Designing a Nanobody Against Cas2

How does a binder hold a mostly helical surface where small nonpolar side chains sit among histidines, glutamines and arginine? It has to cover the nonpolar atoms while giving buried polar groups new partners in place of water. That is the problem at this site on Cas2, a CRISPR-associated endoribonuclease from Actinomycetes. All structures and binding effects here are a model's predictions, presumably reasonable but never measured.

Target sequence: MELLITYDVDTTTPEGERRLRRVAKICEGIGHRVQKSVFEVVCTPPQRLHLEAHLQATIDPTLDSVRIYHLDRGTFHTAKHLGAAIDAAHHDPLII

Starting nanobody sequence: QVQLQESGGGLVQAGGSLRLSCAASGSISSFNVVGWYRQAPGKLRELVAAIYIDGAIFYADSVKGRFTISRDNAKNTVYLQMNSLKAEDTAVYYCNAGPREGGRYKDYWGQGTQVTVSS

Co-folded model of the target and the binder:
Amino acid sequence: MELLITYDVDTTTPEGERRLRRVAKICEGIGHRVQKSVFEVVCTPPQRLHLEAHLQATIDPTLDSVRIYHLDRGTFHTAKHLGAAIDAAHHDPLII
Amino acid sequence: QVQLQESGGGLVQAGGSLRLSCAASGSISSFNVVGWYRQAPGKLRELVAAIYIDGAIFYADSVKGRFTISRDNAKNTVYLQMNSLKAEDTAVYYCNAGPREGGRYKDYWGQGTQVTVSS
């Protein structure tokens, strides 16, 4: 299945900055960053449940938001990218 | 190959307690997540509790305050302490783990252990 994940974590405190780093690391562990706070994920149903549960256990629900769009298979292949890319497409490794 | 073995299921009266164990054939600390699913007859399998490599812990709302997940890295075992059991907790409980670092799409499952809560 294909998931599009977007998040907005409150970073006005050191705790918020820590939560942002953890959210980003969770998404990086299973998905591909396409923008600063946007990830494309291809996963199994159990992996989706764990991903959603992990994010829920990490964010502060009074300060942070995460949106998870459940997409049809093949949707990412049709995506059109305009402008600068944050990472190489799904076929190239990130070089840092 | 990684193998997961559950134990500790059985028959218990409502209000009672059980402790489930999930022993791994390799280092449990190398999994991104280890968790417990359950499936009752005629229902979808649901995630009950999970412990993540970064120390985050998840509980389903239906079990919060009654169930406690824990990890013993020395024994390569994850536990689910189930207290104040109710009839609706009756299900087959499955241990689930994965992936290891670099094994992004592979999940590992135990065979399941039956928990039956009687009145």
């Amino acid at each position: 299945m294909e998931l599009l994940i977007t998040y907005d974590v409150d970073t006005t405190t050191p705790e918020g900055e820590r939560r942002l780093r953890r959210v980003a690391k969770i998404c990086e562990g299973i998905g591909h960053r396409v923008q600063k706070s946007v990830f494309e994920v291809v996963c199994t149903p159990p992996q989706r449940l764990h991903l959603e549960a992990h994010l829920q256990a990490t964010i502060d629900p009074t300060l942070d938001s995460v949106r998870i769009y459940h997409l049809d298979r093949g949707t990412f292949h049709t995506a059109k990218h305009l402008g600068a890319a944050i990472d190489a497409a799904h076929h190239d490794p990130l070089i840092i | 190959q990684v193998q997961l073995q559950e134990s500790g299921g059985g028959l218990v009266q409502a209000g009672g307690s059980l402790r489930l164990s999930c022993a791994a054939s390799g280092s449990i600390s190398s999994f991104n997540v280890v968790g417990w699913y359950r499936q009752a007859p005629g229902k979808l399998r649901e995630l009950v509790a999970a412990i993540y490599i970064d120390g985050a812990i998840f509980y389903a709302d239906s079990v919060k305050g009654r169930f406690t997940i824990s990890r013993d890295n020395a024994k390569n075992t994850v536990y689910l302490q189930m207290n104040s059991l109710k009839a609706e907790d009756t299900a087959v409980y499955y241990c689930n783990a994965g992936p290891r670092e670099g094994g992004r799409y592979k999940d590992y499952w135990g065979q399941g252990t039956q928990v039956t809560v009687s009145s």

Numbering runs sequentially along each chain, without an antibody numbering scheme. At the start, the binder's V33, Y37, L47, Y52 and N96 surround target H50, while its CDR2 loop reaches target R22, A53 and H54. Every change is made to the binder, on the current lead: the best design so far, initially the starting one.

Round 1. Changing Y to H at position 52, in CDR2, greatly weakens predicted binding. Y52 hydrogen-bonds to the side chain and backbone of target H50 and rests against H50, A53 and H54. With histidine, the model finds no reliable placement for the binder. The shorter ring probably cannot span the same partners. The lead stays.

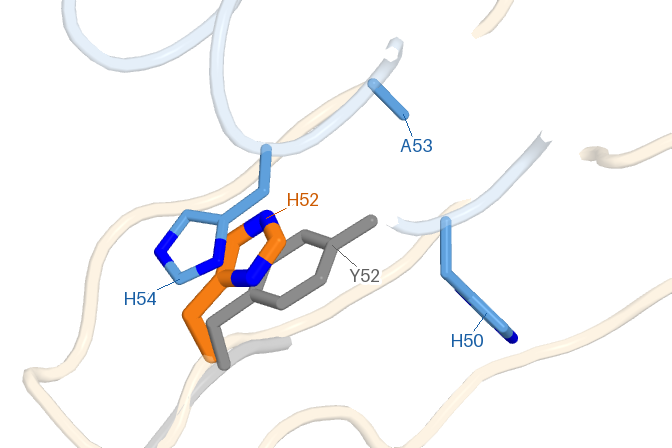
Y to H at position 52, overlaid on the earlier pose near target H50, A53 and H54, with the old side chain gray, the new one orange and target residues blue. These views use one predicted model apiece and draw its polar contacts as dashes; the text goes by what most predictions agree on, which may be fewer bonds.

Round 2. The predicted affinity conferred by Y to I at position 105, in CDR3, roughly equals that of the current lead. Tyrosine touches target V42 and hydrogen-bonds to its backbone, whereas isoleucine lies against target Q47. One contact seems to make up for the other, and the change is not kept.

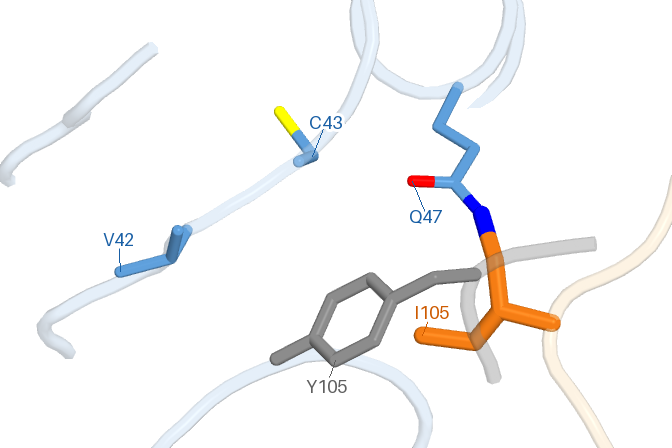
Y to I at position 105, with target V42, C43 and Q47.

Round 3. Changing Y to L at position 52 yields a binder expected to grip far less firmly than the current lead. No dependable pose emerges. Leucine is nonpolar like much of tyrosine, but its side chain cannot hydrogen-bond to target H50, so greasy bulk alone appears insufficient. Y52 stays.

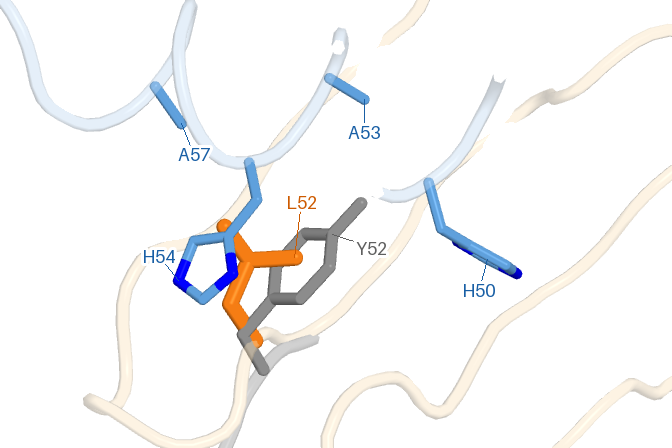
Y to L at position 52, overlaid on the earlier pose near target H50, A53, H54 and A57.

Round 4. In a word, the prediction for A to I at position 56, in CDR2, is better. Alanine only grazes the target, while isoleucine settles against target H54 and A57, plausibly filling unused space with nonpolar surface. Elsewhere, binder Y105 gains contact with target Q47 and binder Y52 loses contact with target A53. This becomes the current lead.

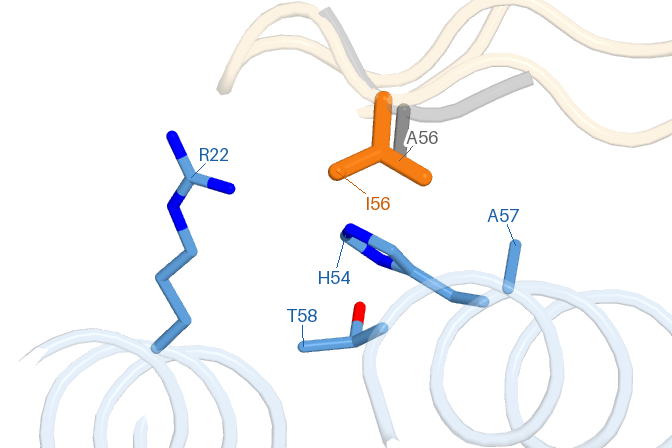
A to I at position 56, with target R22, H54, A57 and T58.

Round 5. With A to L at position 50, in CDR2, the binder is predicted to underperform the current lead by a wide margin. Binder A50 only brushes target H50, and the leucine variant has no trustworthy pose. Light contact need not mean spare room: leucine may crowd the residues around that histidine. Alanine stays.

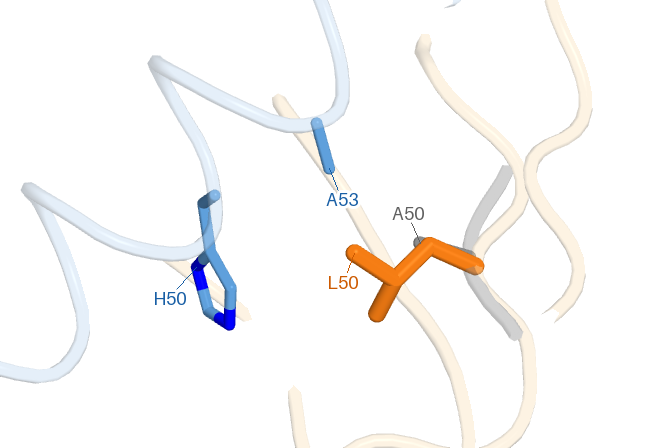
A to L at binder position 50, with target H50 and A53.

Round 6. Changing Y to H at position 52, now alongside I56, sharply weakens predicted binding. Tyrosine's hold on target H50 and H54 again gives way to an uncertain pose. The added contact from I56 apparently cannot compensate, and the lead stands.

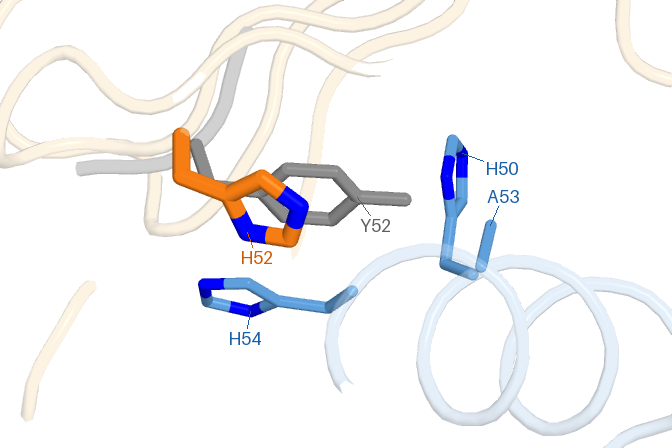
Y to H at position 52, overlaid on the earlier pose near target H50, A53 and H54.

Round 7. The computed affinity conferred by P to V at position 99, in CDR3, exceeds that of the current lead. Proline hardly reaches target Q47, and valine makes no consistent contact. However, binder R100 now hydrogen-bonds to the backbone of target G29, and binder D107 to target T44. Removing proline's backbone constraint may let the loop settle differently. V99 is carried forward.

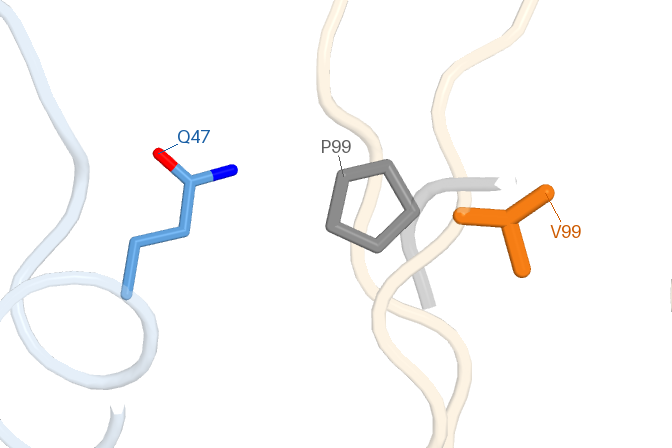
P to V at position 99, with target Q47.

Round 8. Changing R to K at position 100, in CDR3, yields a binder predicted to grip more firmly than the current lead. Both positively charged residues hydrogen-bond to the backbone of target G29, but lysine gives up arginine's packing there. These contacts do not explain the gain. K100 joins the lead.

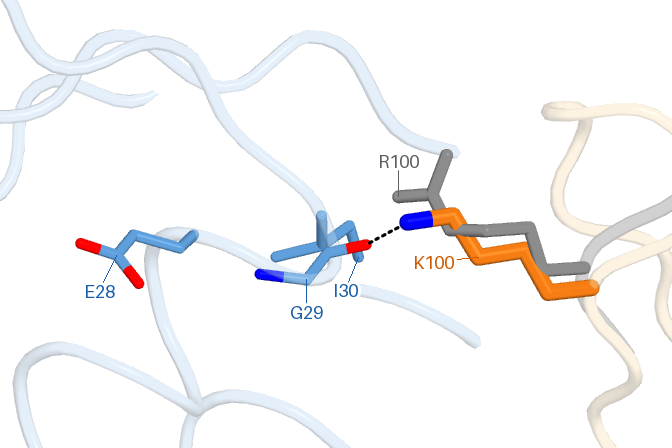
R to K at position 100, with target E28, G29 and I30.

Round 9. The forecast for Y to H at position 52, in this newer background, is much worse. This time there is a pose to inspect. Histidine keeps the hydrogen bond to the backbone of target H50 and the contact with H54, but neither bonds to nor packs against the H50 side chain. Binder L47 also slips from target H50 to L49, while binder D107 gains contact with target P46 and Q47. The looser hold on H50 is the likely cost. Y52 stays.

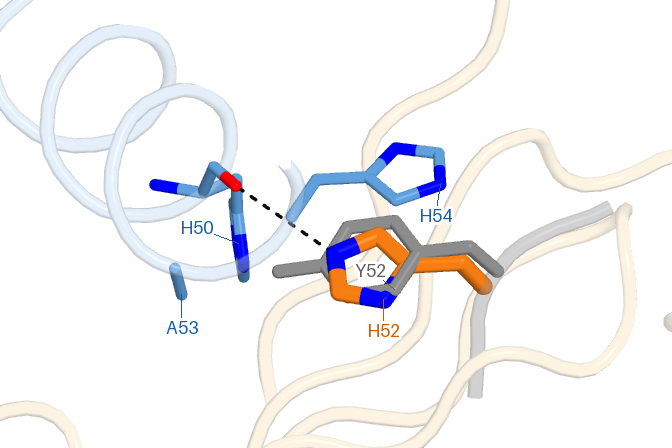
Y to H at position 52, with target H50, A53 and H54.

Round 10. With D to W at position 54, in CDR2, and K to Q at position 106, in CDR3, the binder appears in the model to fall far behind the current lead. Binder D54 hydrogen-bonds to and touches target H54, while binder K106 merely skims target Q47. The variant cannot be placed reliably. Bulky tryptophan is a plausible cause, but the two effects cannot be separated. Neither change is kept.

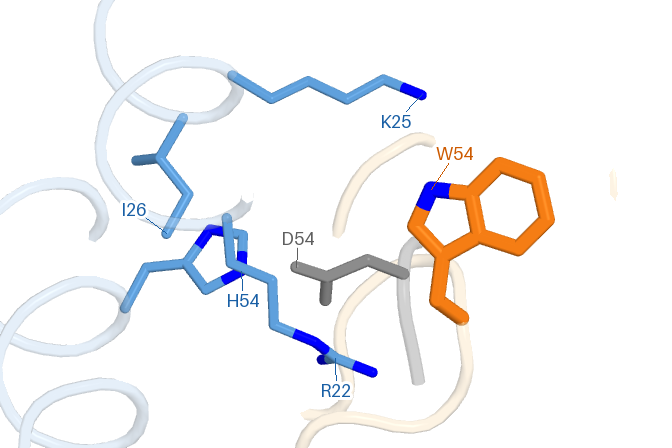
D to W at position 54, overlaid on the earlier pose near target R22, K25, I26 and H54.

Round 11. Changing I to E at position 56 greatly weakens predicted binding. Isoleucine now lies against target R22, H54 and A57, and glutamate leaves the pose unresolved. Although R22 offers an opposite charge, stripping water from a carboxylate in this partly nonpolar spot probably costs too much. I56 stays.

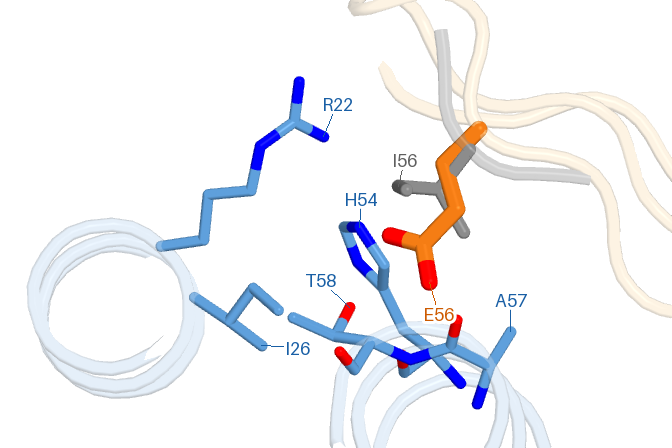
I to E at position 56, overlaid on the earlier pose near target R22, I26, H54, A57 and T58.

Round 12. The expected affinity conferred by Y to T at position 52 trails far behind that of the current lead. No convincing pose forms. Threonine has a hydroxyl too, but presumably lacks the reach and flat surface with which tyrosine engages target H50 and H54. The change is dropped.

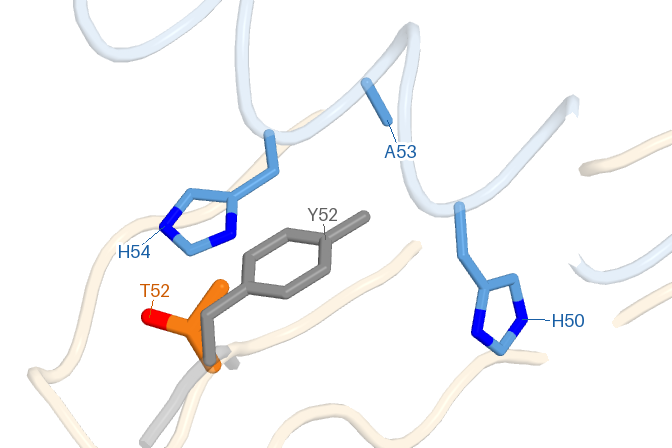
Y to T at position 52, with target H50, A53 and H54.

Round 13. Changing Y to R at position 52 and Y to L at position 105 yields a binder predicted to grip much less firmly than the current lead. The tyrosines had engaged target H50 and H54, and target Q47, respectively, and without them the pose is undetermined. Earlier rounds cast suspicion on position 52, though neither change is tested alone. Both are discarded.

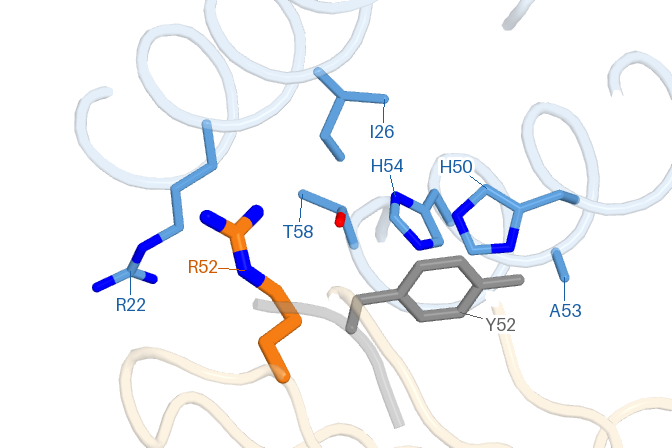
Y to R at position 52, with target R22, H50, A53 and H54.

Round 14. Summed up in a word, I to L at position 56 is computed to be worse. Leucine keeps target H54 and A57 but trades R22 for T58. Binder Y52 regains target A53, and binder D107 touches target P46. Since the two isomers share size and polarity, branching presumably decides the fit. Isoleucine stays.

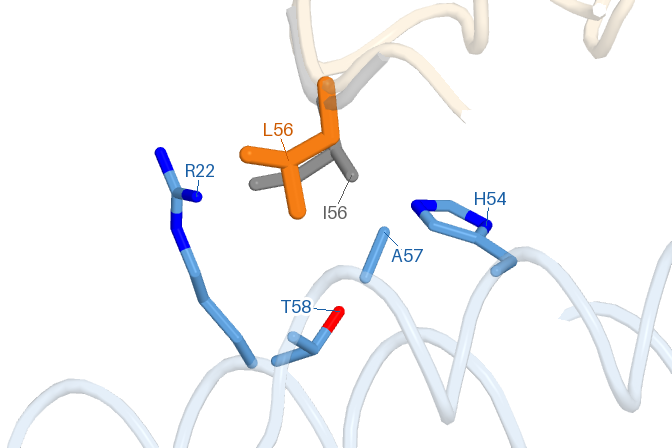
I to L at position 56, with target R22, H54, A57 and T58.

Round 15. With K to R at position 100 and Y to I at position 105, the binder is predicted to outbind the current lead. Arginine keeps the hydrogen bond to the backbone of target G29. Isoleucine keeps the binder's backbone hydrogen bond to target Q47 but loses tyrosine's packing there. The contacts offer no explanation, and neither change can take the credit. Given rounds 2 and 8, context seems to matter. Both are carried forward.

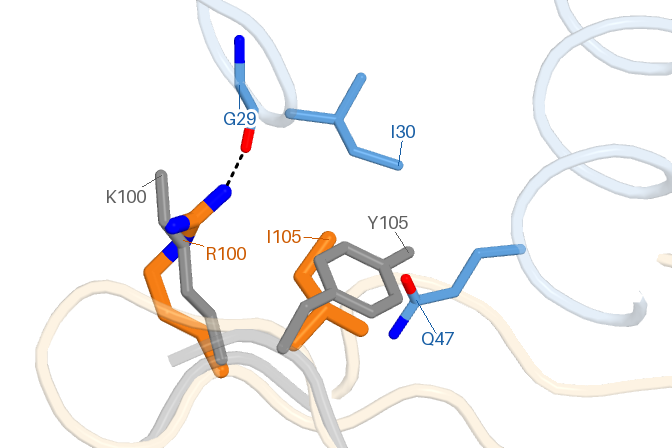
K to R at position 100 and Y to I at position 105, with target G29, I30 and Q47.

Round 16. Changing F to L at position 58, in CDR2, severely weakens predicted binding. Phenylalanine covers target A53 and A57, while leucine reaches only A53. New contacts from binder I105 to target I30 and Q47, and from binder D107 to target Q47, do not compensate. A broad ring seems to suit the flat patch formed by the alanines. F58 stays.

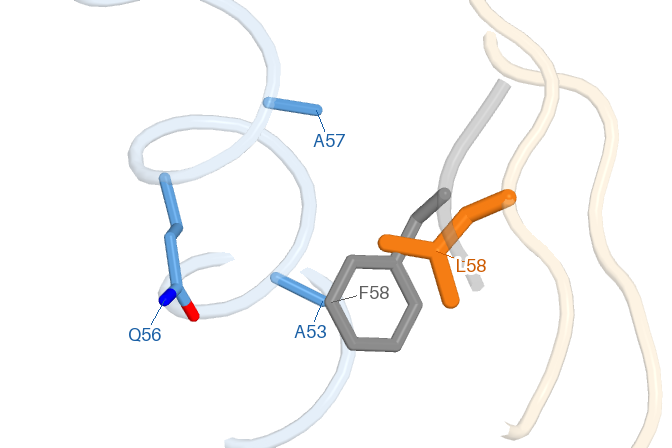
F to L at position 58, with target A53, Q56 and A57.

Round 17. The modelled affinity conferred by D to N at position 54 falls far short of the current lead's. The binder shifts, and asparagine leaves target H54 to touch G29 and hydrogen-bond to the backbone of K25. Binder Y52 loses its bond to the backbone of target H50, binder N96 its bond to that histidine, and binder I56 its contact with target A57. Because the side chains are similar in size, aspartate's charge or hydrogen-bonding pattern probably helps fix the pose. D54 stays.

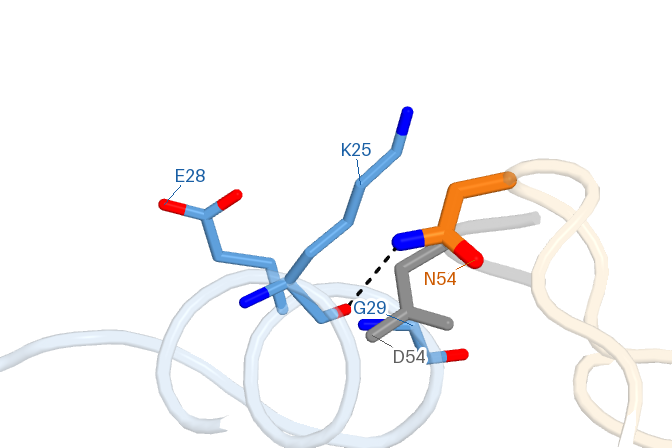
D to N at position 54, with the old binder overlaid on the new pose near target K25, E28 and G29.

Round 18. Changing D to E at position 107, in CDR3, yields a binder expected to grip about as firmly as the current lead. The longer acid loses the hydrogen bond to target T44, keeps contact with P46 and adds Q47. The exchange looks even, and D107 stays.

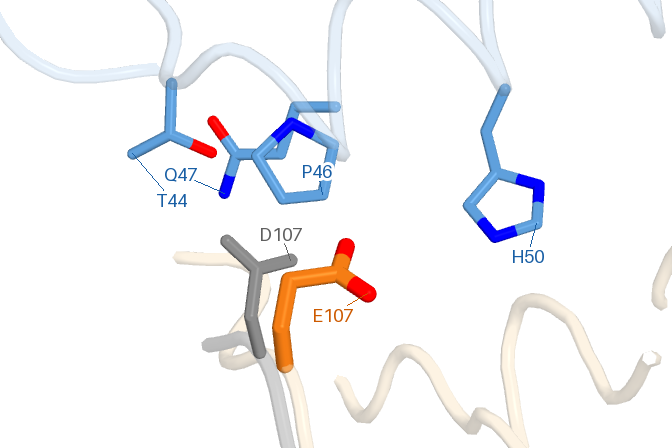
D to E at position 107, with target T44, P46 and Q47.

The best design is the one from round 15, with a confidently modelled interface and predicted binding far better than the start's. It carries A to I at position 56, P to V at position 99 and Y to I at position 105, with position 100 back at its original arginine.

Final nanobody sequence: QVQLQESGGGLVQAGGSLRLSCAASGSISSFNVVGWYRQAPGKLRELVAAIYIDGIIFYADSVKGRFTISRDNAKNTVYLQMNSLKAEDTAVYYCNAGVREGGRIKDYWGQGTQVTVSS

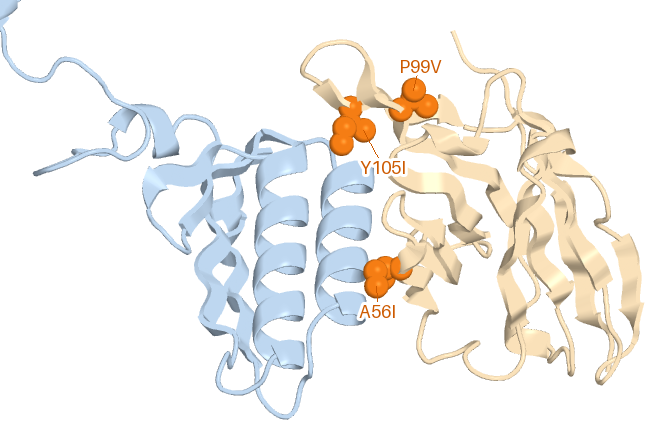
The final complex, with the target pale blue, the binder pale orange and side chains that differ from the start as orange spheres.

What does this target want? The predictions favor a binder that encloses target H50, with hydrogen bonds from binder Y37, Y52 and N96 and nonpolar contact from V33 and L47. Of these, only position 52 is varied, and tyrosine's ring and hydroxyl beat every replacement tried. Along the same helix, they favor aspartate at binder position 54 facing target H54, isoleucine at 56 against H54 and A57, and phenylalanine at 58 over A53 and A57.

CDR3 appears more tolerant. There the predictions favor valine over proline at 99, a positive residue at 100 reaching the backbone of target G29, and isoleucine at 105 when paired with R100. Either acid serves at 107 beside target P46. They argue against replacing binder Y52, putting bulky leucine at 50, neutralizing D54, using glutamate or leucine at 56, and giving up the ring at 58.